A protein surface that mixes greasy patches with charged side chains poses a chemical problem: a binder must cover the hydrocarbon without stranding polar groups away from water. The site here, on a probable molybdenum cofactor guanylyltransferase from Dehalobacter, is such a surface, built from helices and loops.

Target sequence: MEKKKLEITGVLFAGGESKRMGQNKAFLEIGGKPLLERNLEVLDSICSEVLISCREPEQYSGYGYQAVADQIKGKGPMGGLYSVLPVAKYDYVFVAACDMPFLNSEAIAYIYERIEDYKLVLPYVRDRLHPLHAFYHKKVLKVVEKRIKEDKLRLFDIADECRHKIVNISEEMEGSMLKEMIEESFLNVNTPQEWELILQKIQ

The starting design is a 79-residue minibinder that meets it with two helices: MILEIIQKIMEILQEARSEVFQILIEVEIKKEKSKGEEKEELEEIEEELSELAKELRDLFIEFFILETELKKEKKEENQ

Structure prediction before any mutation:
């Protein structure tokens, strides 16, 4: 029996300036496979629609998903959100950063079950909010527009003006054997040094 | 050739981790519906699977670090 997908739009945020080594993080290869491709497969496994948020859509034409160009330059992830919300098919949009090597669909489903009628659902893992591993309702577009005009470009700035929920995953899953695997979905790592720190911290 | 071998190992580790994670979820569901001796057996299996998943993740990370070092060495040799 084929696994049913959720009626959500998954958006991989592939765009953004890479200041490190002059490289685009979206094309980082792990085990000979671009991280972007791996993460698109995860989104596709659970989302009924998958989009790529980017600056230069021609760089992403070969992956089989619609690439949505930033409509407003220089506004970071807030600009990406502004551009993707109007084109998403579904009311809830899951936003994922491109630099999550252990992104998994179980963590996405966990947050999905807690949406209720909130317009913004922010996971809190290991003392950190994760606005680029989170659900946004299309109705936050007006708040996004306002925040862009105010030059308040941090995604959590949206929370001040909408009904939102913070999901404290680490606290909710205390004692569960699944906790660590769910929390791994939120790891943002790029360098071998960062990966070595993960090994030290987890052990 | 060495690099390709490391990359193949990483693929195998990733697939194995994914399977262990799926089995862990199934075991937890069955454990919640069980009692007595069966529940205790499922708890032991869950602990072993959780440890296996951690070991597979740590191996994957170790191979990624090695992959990165080898890519760096090849770039230096070609310059």
């Amino acid at each position: 029996m084929e696994k049913k997908k959720l009626e959500i739009t998954g958006v991989l945020f592939a765009g953004g300036e890479s200041k490190r080594m002059g490289q685009n993080k979206a094309f980082l290869e792990i085990g000979g496979k671009p991280l972007l491709e791996r993460n698109l497969e995860v989104l596709d496994s659970i989302c009924s629609e998958v989009l790529i948020s980017c600056r230069e859509p021609e760089q992403y034409s070969g992956y089989g998903y619609q690439a949505v160009a930033d409509q407003i330059k220089g506004k970071g992830p807030m600009g990406g959100l502004y551009s993707v919300l109007p084109v998403a098919k579904y009311d809830y949009v899951f936003v994922a950063a491109c630099d999550m090597p252990f992104l998994n669909s179980e963590a996405i489903a966990y947050i999905y079950e807690r949406i209720e009628d909130y317009k913004l659902v922010l996971p809190y893992v290991r003392d950190r909010l994760h606005p680029l591993h989170a659900f946004y309702h299309k109705k936050v577009l007006k708040v996004v527009e306002k925040r862009i005009k105010e030059d308040k470009l941090r995604l959590f700035d949206i929370a001040d003006e909408c009904r939102h929920k913070i999901v404290n995953i680490s606290e909710e899953m205390e004692g569960s054997m699944l906790k660590e695997m769910i929390e791994e979905s939120f790891l943002n790592v790029n360098t071998p040094q960062e990966w070595e720190l993960i090994l030290q911290k987890i052990q | 050739m060495i690099l390709e071998i490391i990359q193949k190992i990483m693929e195998i580790l990733q697939e194995a981790r994914s399977e262990v994670f799926q089995i862990l979820i199934e075991v937890e569901i069955k454990k919640e519906k069980s009692k007595g001796e069966e529940k205790e057996e499922l708890e032991e299996i869950e602990e072993e699977l959780s440890e296996l998943a951690k070991e597979l993740r740590d191996l994957f990370i170790e191979f990624f670090i090695l992959e990165t070092e080898l890519k760096k060495e090849k770039k230096e040799e070609n310059q």

All structures and binding outcomes here are computed by a model, and none is measured. Each round changes the working design, the best one so far.

## Round 1

Problem: Binder Gln14 grazes target Arg38, while Phe21 and Glu46 rest on target Met181 and Met177, respectively. What does Q14E/F21L/E46K do?

Solution: It underperforms in silico. Glu14 forms a salt bridge with Arg38 and both methionine contacts persist, but polar links to target Glu106 and Glu180 disappear, perhaps outweighing the gain.

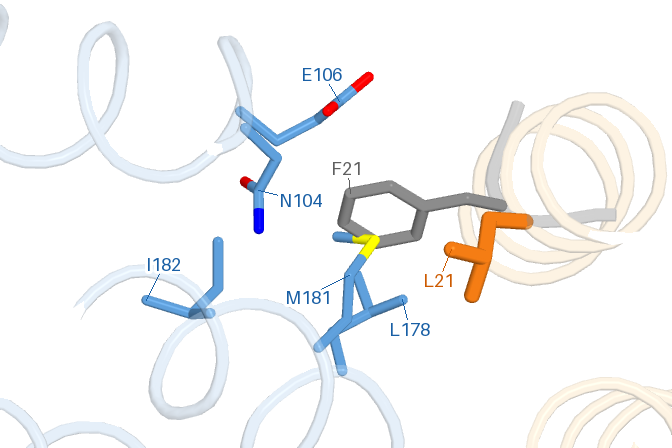
F21L near target Leu178 and Met181, with the old side chain gray, the new one orange and target residues blue. Dashes in these pictures mark polar contacts in a single prediction; the description keeps to bonds found in a majority of the models.

## Round 2

Problem: Binder Met10 lies against target Ile30 and Gly31, and Phe60 against target Ile30, Phe102 and Trp195. How does M10V/F60I fare?

Solution: It is predicted to bind far worse. The model cannot place it reliably. Both side chains shrink, plausibly leaving the hydrophobic patch around Ile30 poorly covered.

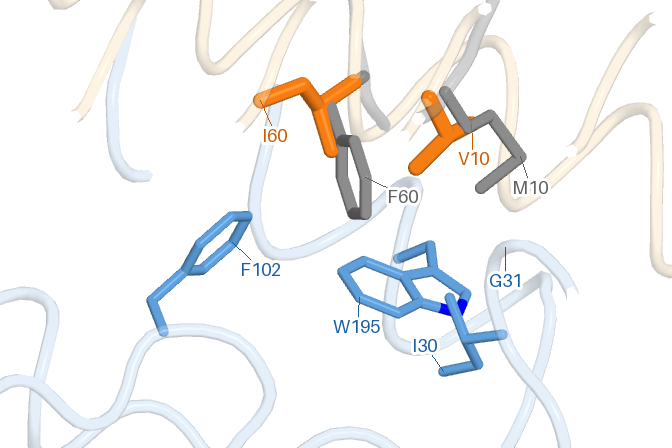
M10V/F60I beside target Ile30, Gly31, Phe102 and Trp195.

## Round 3

Problem: Binder Glu11 and Glu55 have no steady partners, and Phe21 touches target Met181. What about E11D/F21I/E55A?

Solution: Predicted binding is about the same, so the starting design stays. Ile21 still reaches Met181, suggesting that this contact needs no aromatic ring.

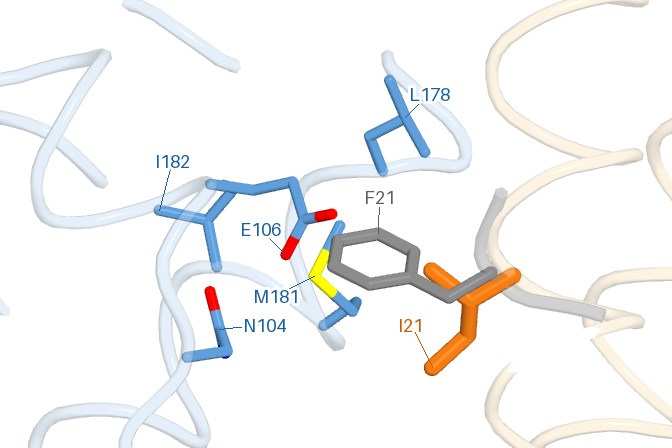
F21I among target Asn104, Glu106, Leu178 and Met181.

## Round 4

Problem: Binder Gln14 only brushes target Arg38, and Lys30 makes no lasting contact. What follows from Q14D/K30A?

Solution: The result is roughly a tie in silico, and the changes are dropped. Asp14 pairs with Arg38, but binder Arg17 now sits near that same positive charge, possibly cancelling the benefit.

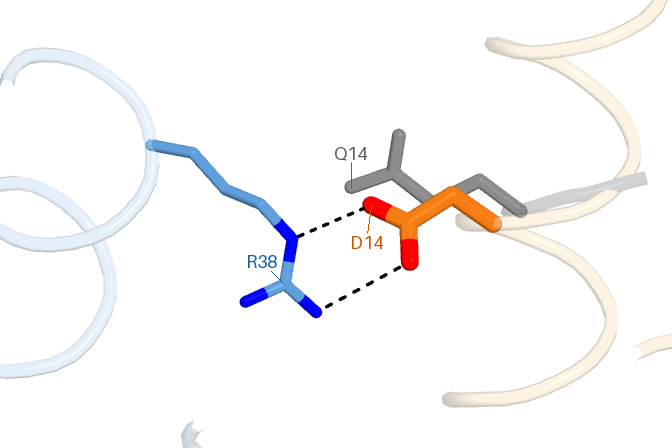
Q14D beside target Arg38.

## Round 5

Problem: Binder Glu46 leans on target Met177, while Glu67 hydrogen-bonds to the backbone of target Gly31 and Gly32. How does E46W/E67N compare?

Solution: It underperforms badly in silico, with no dependable binding pose. The shorter asparagine may miss the glycine loop, or tryptophan may crowd Met177.

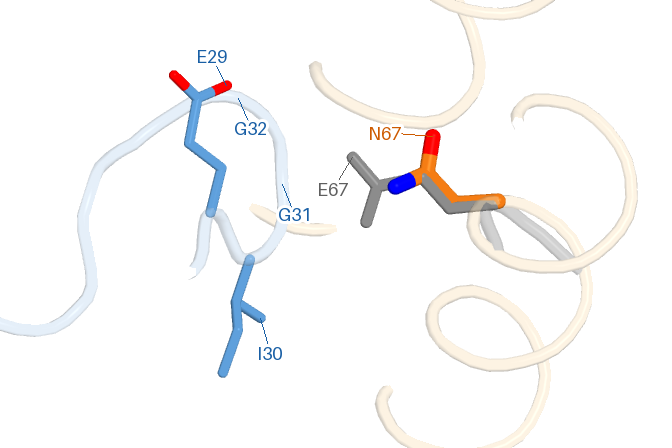
E67N, overlaid on the earlier pose, by target Ile30, Gly31 and Gly32.

## Round 6

Problem: On the binder's first helix, Gln14 grazes target Arg38, Arg17 forms a salt bridge with target Glu184, and Phe21 meets target Met181. What does Q14D/R17F/F21I bring?

Solution: It is predicted to bind better and becomes the working design. Phe17 and Ile21 both contact Met181, while Asp14 only skims Arg38. Phenylalanine suits a greasy methionine and removes a positive charge near Arg38, which may explain the gain, though R17F is never tested alone.

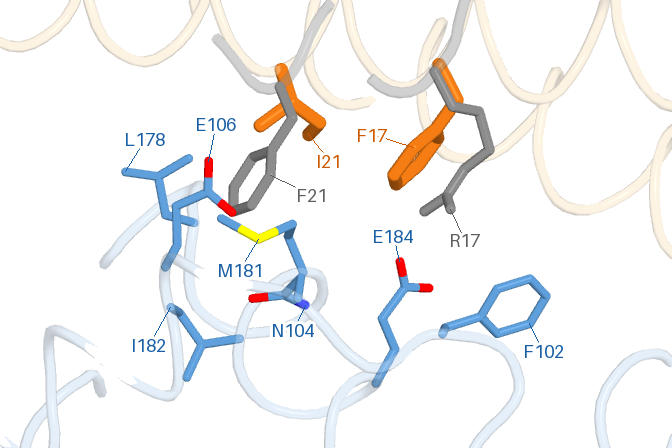
R17F/F21I near target Phe102, Met181 and Glu184.

## Round 7

Problem: Binder Met10 covers target Ile30 and Gly31, whereas Ile2 and Leu56 lack steady target contacts. What happens with I2V/M10V/L56Y?

Solution: Predicted binding is far worse, and the pose is uncertain. M10V has now appeared in two large losses, although Tyr56 could also disturb the binder's own packing.

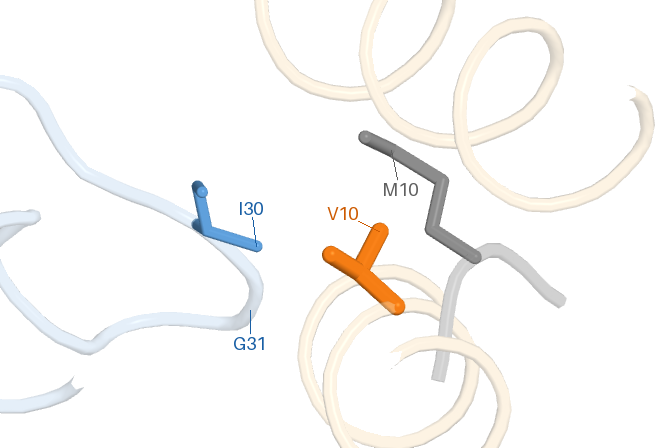
M10V beside target Ile30 and Gly31.

## Round 8

Problem: Binder Gln22 hydrogen-bonds to target Glu106, and Ile25 presses on target Glu106 and Leu178. Where does Q22H/I25A lead?

Solution: It outperforms the working design in silico and is carried forward. His22 keeps the hydrogen bond and settles against target Lys3 and Glu106, while Ala25 makes only light contact. Binder Ile21 gains target Asn104 and Glu106, and binder Glu11 pairs with target Lys33. Less bulk at 25 may let the first helix seat more closely.

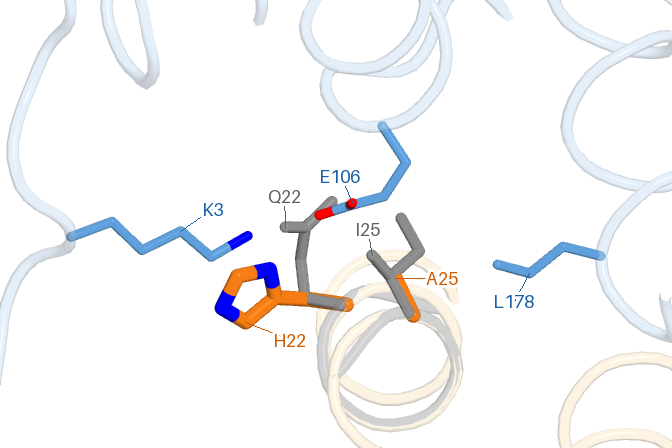
Q22H/I25A near target Lys3, Glu106 and Leu178, with the old binder overlaid on the new pose.

## Round 9

Problem: Binder Glu11 pairs with target Lys33. Binder Ser50 and, faintly, Glu47 touch target Met177. What is the effect of E11R/E47Y/S50T?

Solution: The variant is predicted to bind worse. Tyr47 and Thr50 both contact Met177, but Arg11 trades the salt bridge for a hydrogen bond to target Gly31's backbone. A positive charge near Lys33 may be unwelcome.

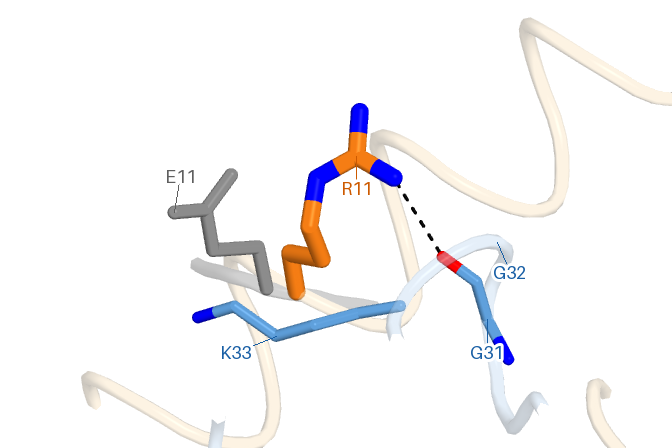
E11R beside target Gly31, Gly32 and Lys33.

## Round 10

Problem: Binder Ile21 sits against target Asn104, Glu106 and Met181. Binder Glu28 touches target Leu178 and hydrogen-bonds to Ser176 and the Met177 backbone. How does I21Y/E28D perform?

Solution: In silico, it underperforms by a wide margin. Asp28, one carbon shorter, loses both hydrogen bonds, and Tyr21 swaps Asn104 for Leu178. Lost reach, added bulk or both could be responsible.

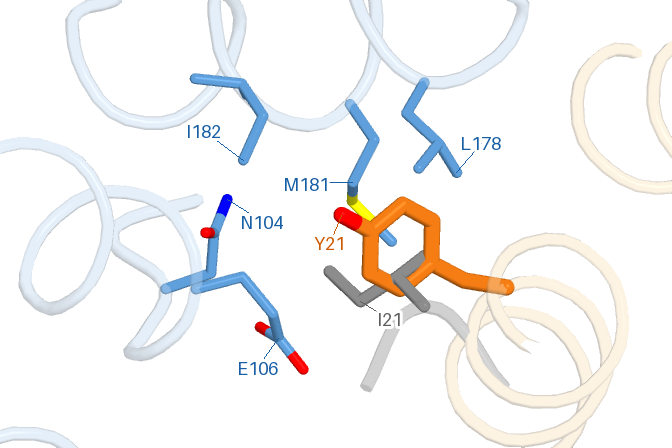
I21Y among target Asn104, Glu106, Leu178 and Met181.

## Round 11

Problem: Binder Ser18 skims target Lys3. Binder Arg57 lies on target Phe102 and forms a salt bridge with Glu184, close to the target's positive Arg38. What does S18H/R57H do?

Solution: Expected binding falls sharply, and no reliable pose emerges. Histidine, shorter and mostly neutral, probably cannot replace arginine's salt bridge, though His18 may contribute too.

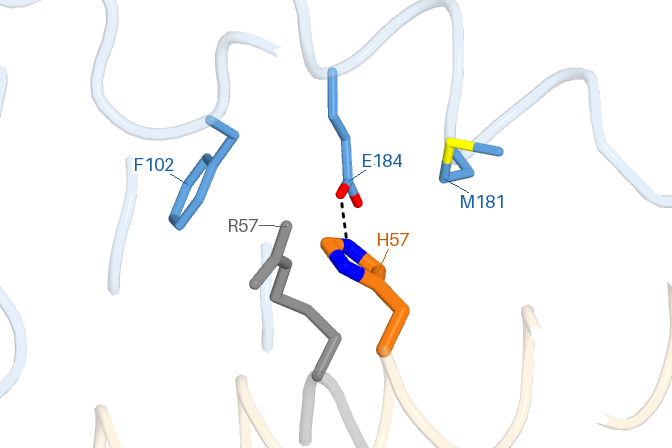
R57H near target Phe102, Met181 and Glu184.

## Round 12

Problem: Binder His22 engages target Lys3 and Glu106, while Ile61 meets target Leu199, Ile202 and Gln203. What about H22R/I61V?

Solution: This pair underperforms in silico. Arg22 still touches Glu106 but loses the hydrogen bond and the Lys3 contact, and Val61 no longer reaches Gln203. Either could loosen the fit.

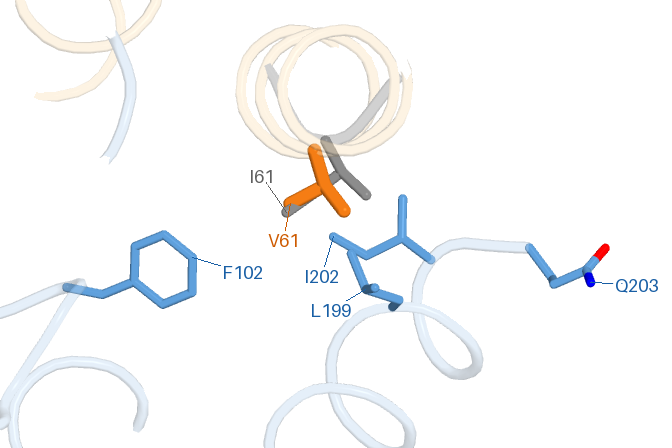
I61V beside target Leu199, Ile202 and Gln203.

## Round 13

Problem: Binder Glu11 bridges to target Lys33, and Ala25 lightly touches target Glu106 and Leu178. How does E11D/A25V fare?

Solution: It is predicted to bind much worse. Asp11 loses the salt bridge, and although Val25 rests on Leu178, binder His22 loses its hold on Glu106. A branched side chain at 25 may prop the helix away, consistent with round 8.

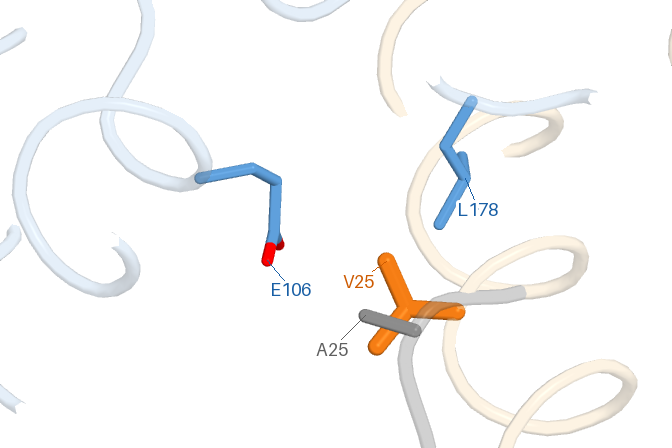
A25V beside target Glu106 and Leu178.

## Round 14

Problem: Binder Ser50 contacts target Met177, and Glu67 hydrogen-bonds to the target's glycine loop. What comes of S50V/E67A?

Solution: It underperforms heavily in silico and cannot be placed with confidence. Alanine's side chain cannot accept hydrogen bonds from the loop, a likely cost, although Val50's share is unknown.

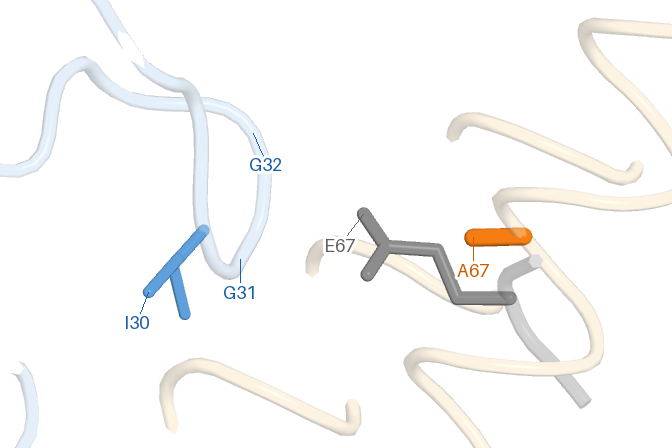
E67A by target Ile30, Gly31 and Gly32.

## Round 15

Problem: Binder Ile21 touches target Asn104, Glu106 and Met181, Leu24 covers target Met177 and Leu178, and Arg57 pairs with target Glu184. What does I21W/L24W/R57L yield?

Solution: Modelled binding is far worse, with no trustworthy pose. Two tryptophans may overfill the interface, and leucine cannot form a salt bridge.

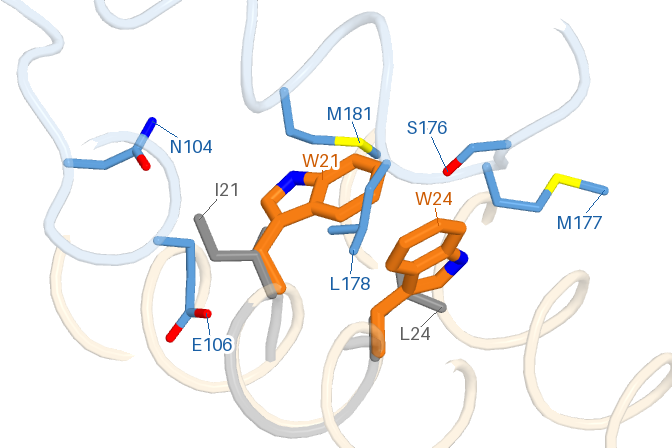
I21W/L24W, overlaid on the earlier pose, near target Glu106, Met177, Leu178 and Met181.

## Round 16

Problem: Binder Ile21 lies by target Met181, Phe64 covers target Ile30, Trp195 and Leu199, and Glu67 holds the target's glycine loop. How does I21L/F64M/E67L compare?

Solution: It is predicted to bind far worse. Leu21 and Met64 keep their predecessors' partners, but Leu67 touches Gly31 without hydrogen bonding. Those missing bonds are the clearest suspect, though losing the aromatic ring may also matter.

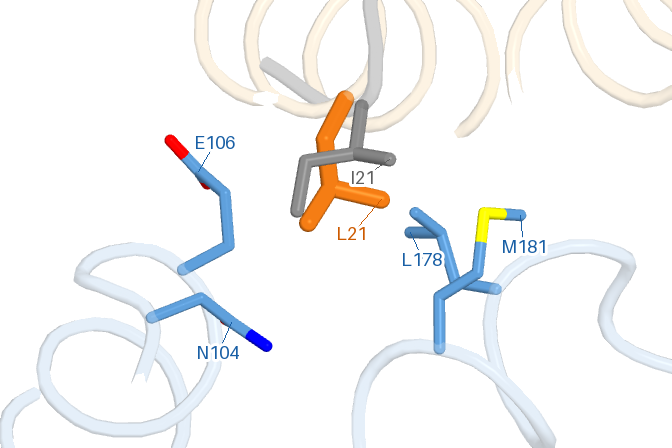
I21L among target Asn104, Glu106, Leu178 and Met181.

## What this target wants

The best design comes from round 8, carries Q14D/R17F/F21I/Q22H/I25A, and is predicted to bind far better than the start.

Final sequence: MILEIIQKIMEILDEAFSEVIHILAEVEIKKEKSKGEEKEELEEIEEELSELAKELRDLFIEFFILETELKKEKKEENQ

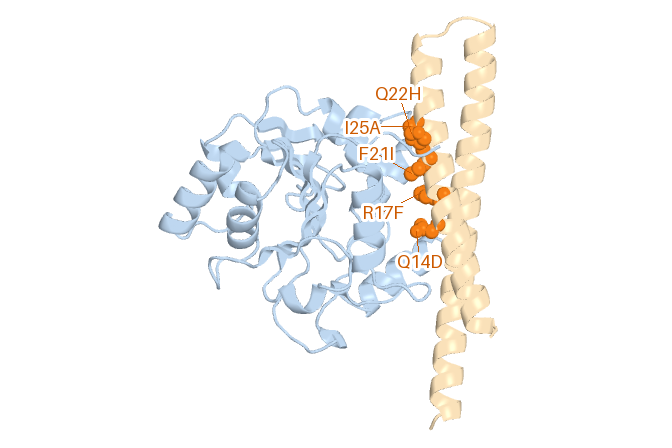
The final complex, with the target pale blue, the binder pale orange and side chains that differ from the start as orange spheres.

Because the changes come in groups, preferences at single positions are inferences. On the binder's first helix, the predictions favor hydrophobic Phe17, Ile21 and Leu24 over the target's Met177, Leu178 and Met181 patch, with His22 bonding to target Glu106 and a small alanine at 25. Binder Met10 lies along the glycine loop, while Phe60, Ile61 and Phe64 on the second helix cover the target surface around Ile30, Phe102, Trp195 and Leu199.

Around these patches, the predictions favor long, charged binder side chains: Glu11 for target Lys33, Glu28 for target Ser176 and the Met177 backbone, Arg57 for target Glu184, and Glu67 for the target's Gly31 and Gly32 backbone. Binder Asp14 also pairs with target Arg38, though that bridge shows no clear benefit by itself. The predictions argue against shortening or neutralizing the four long anchors, trimming the hydrophobic side chains at 10, 60, 61 and 64, or adding bulk at 21, 24 and 25.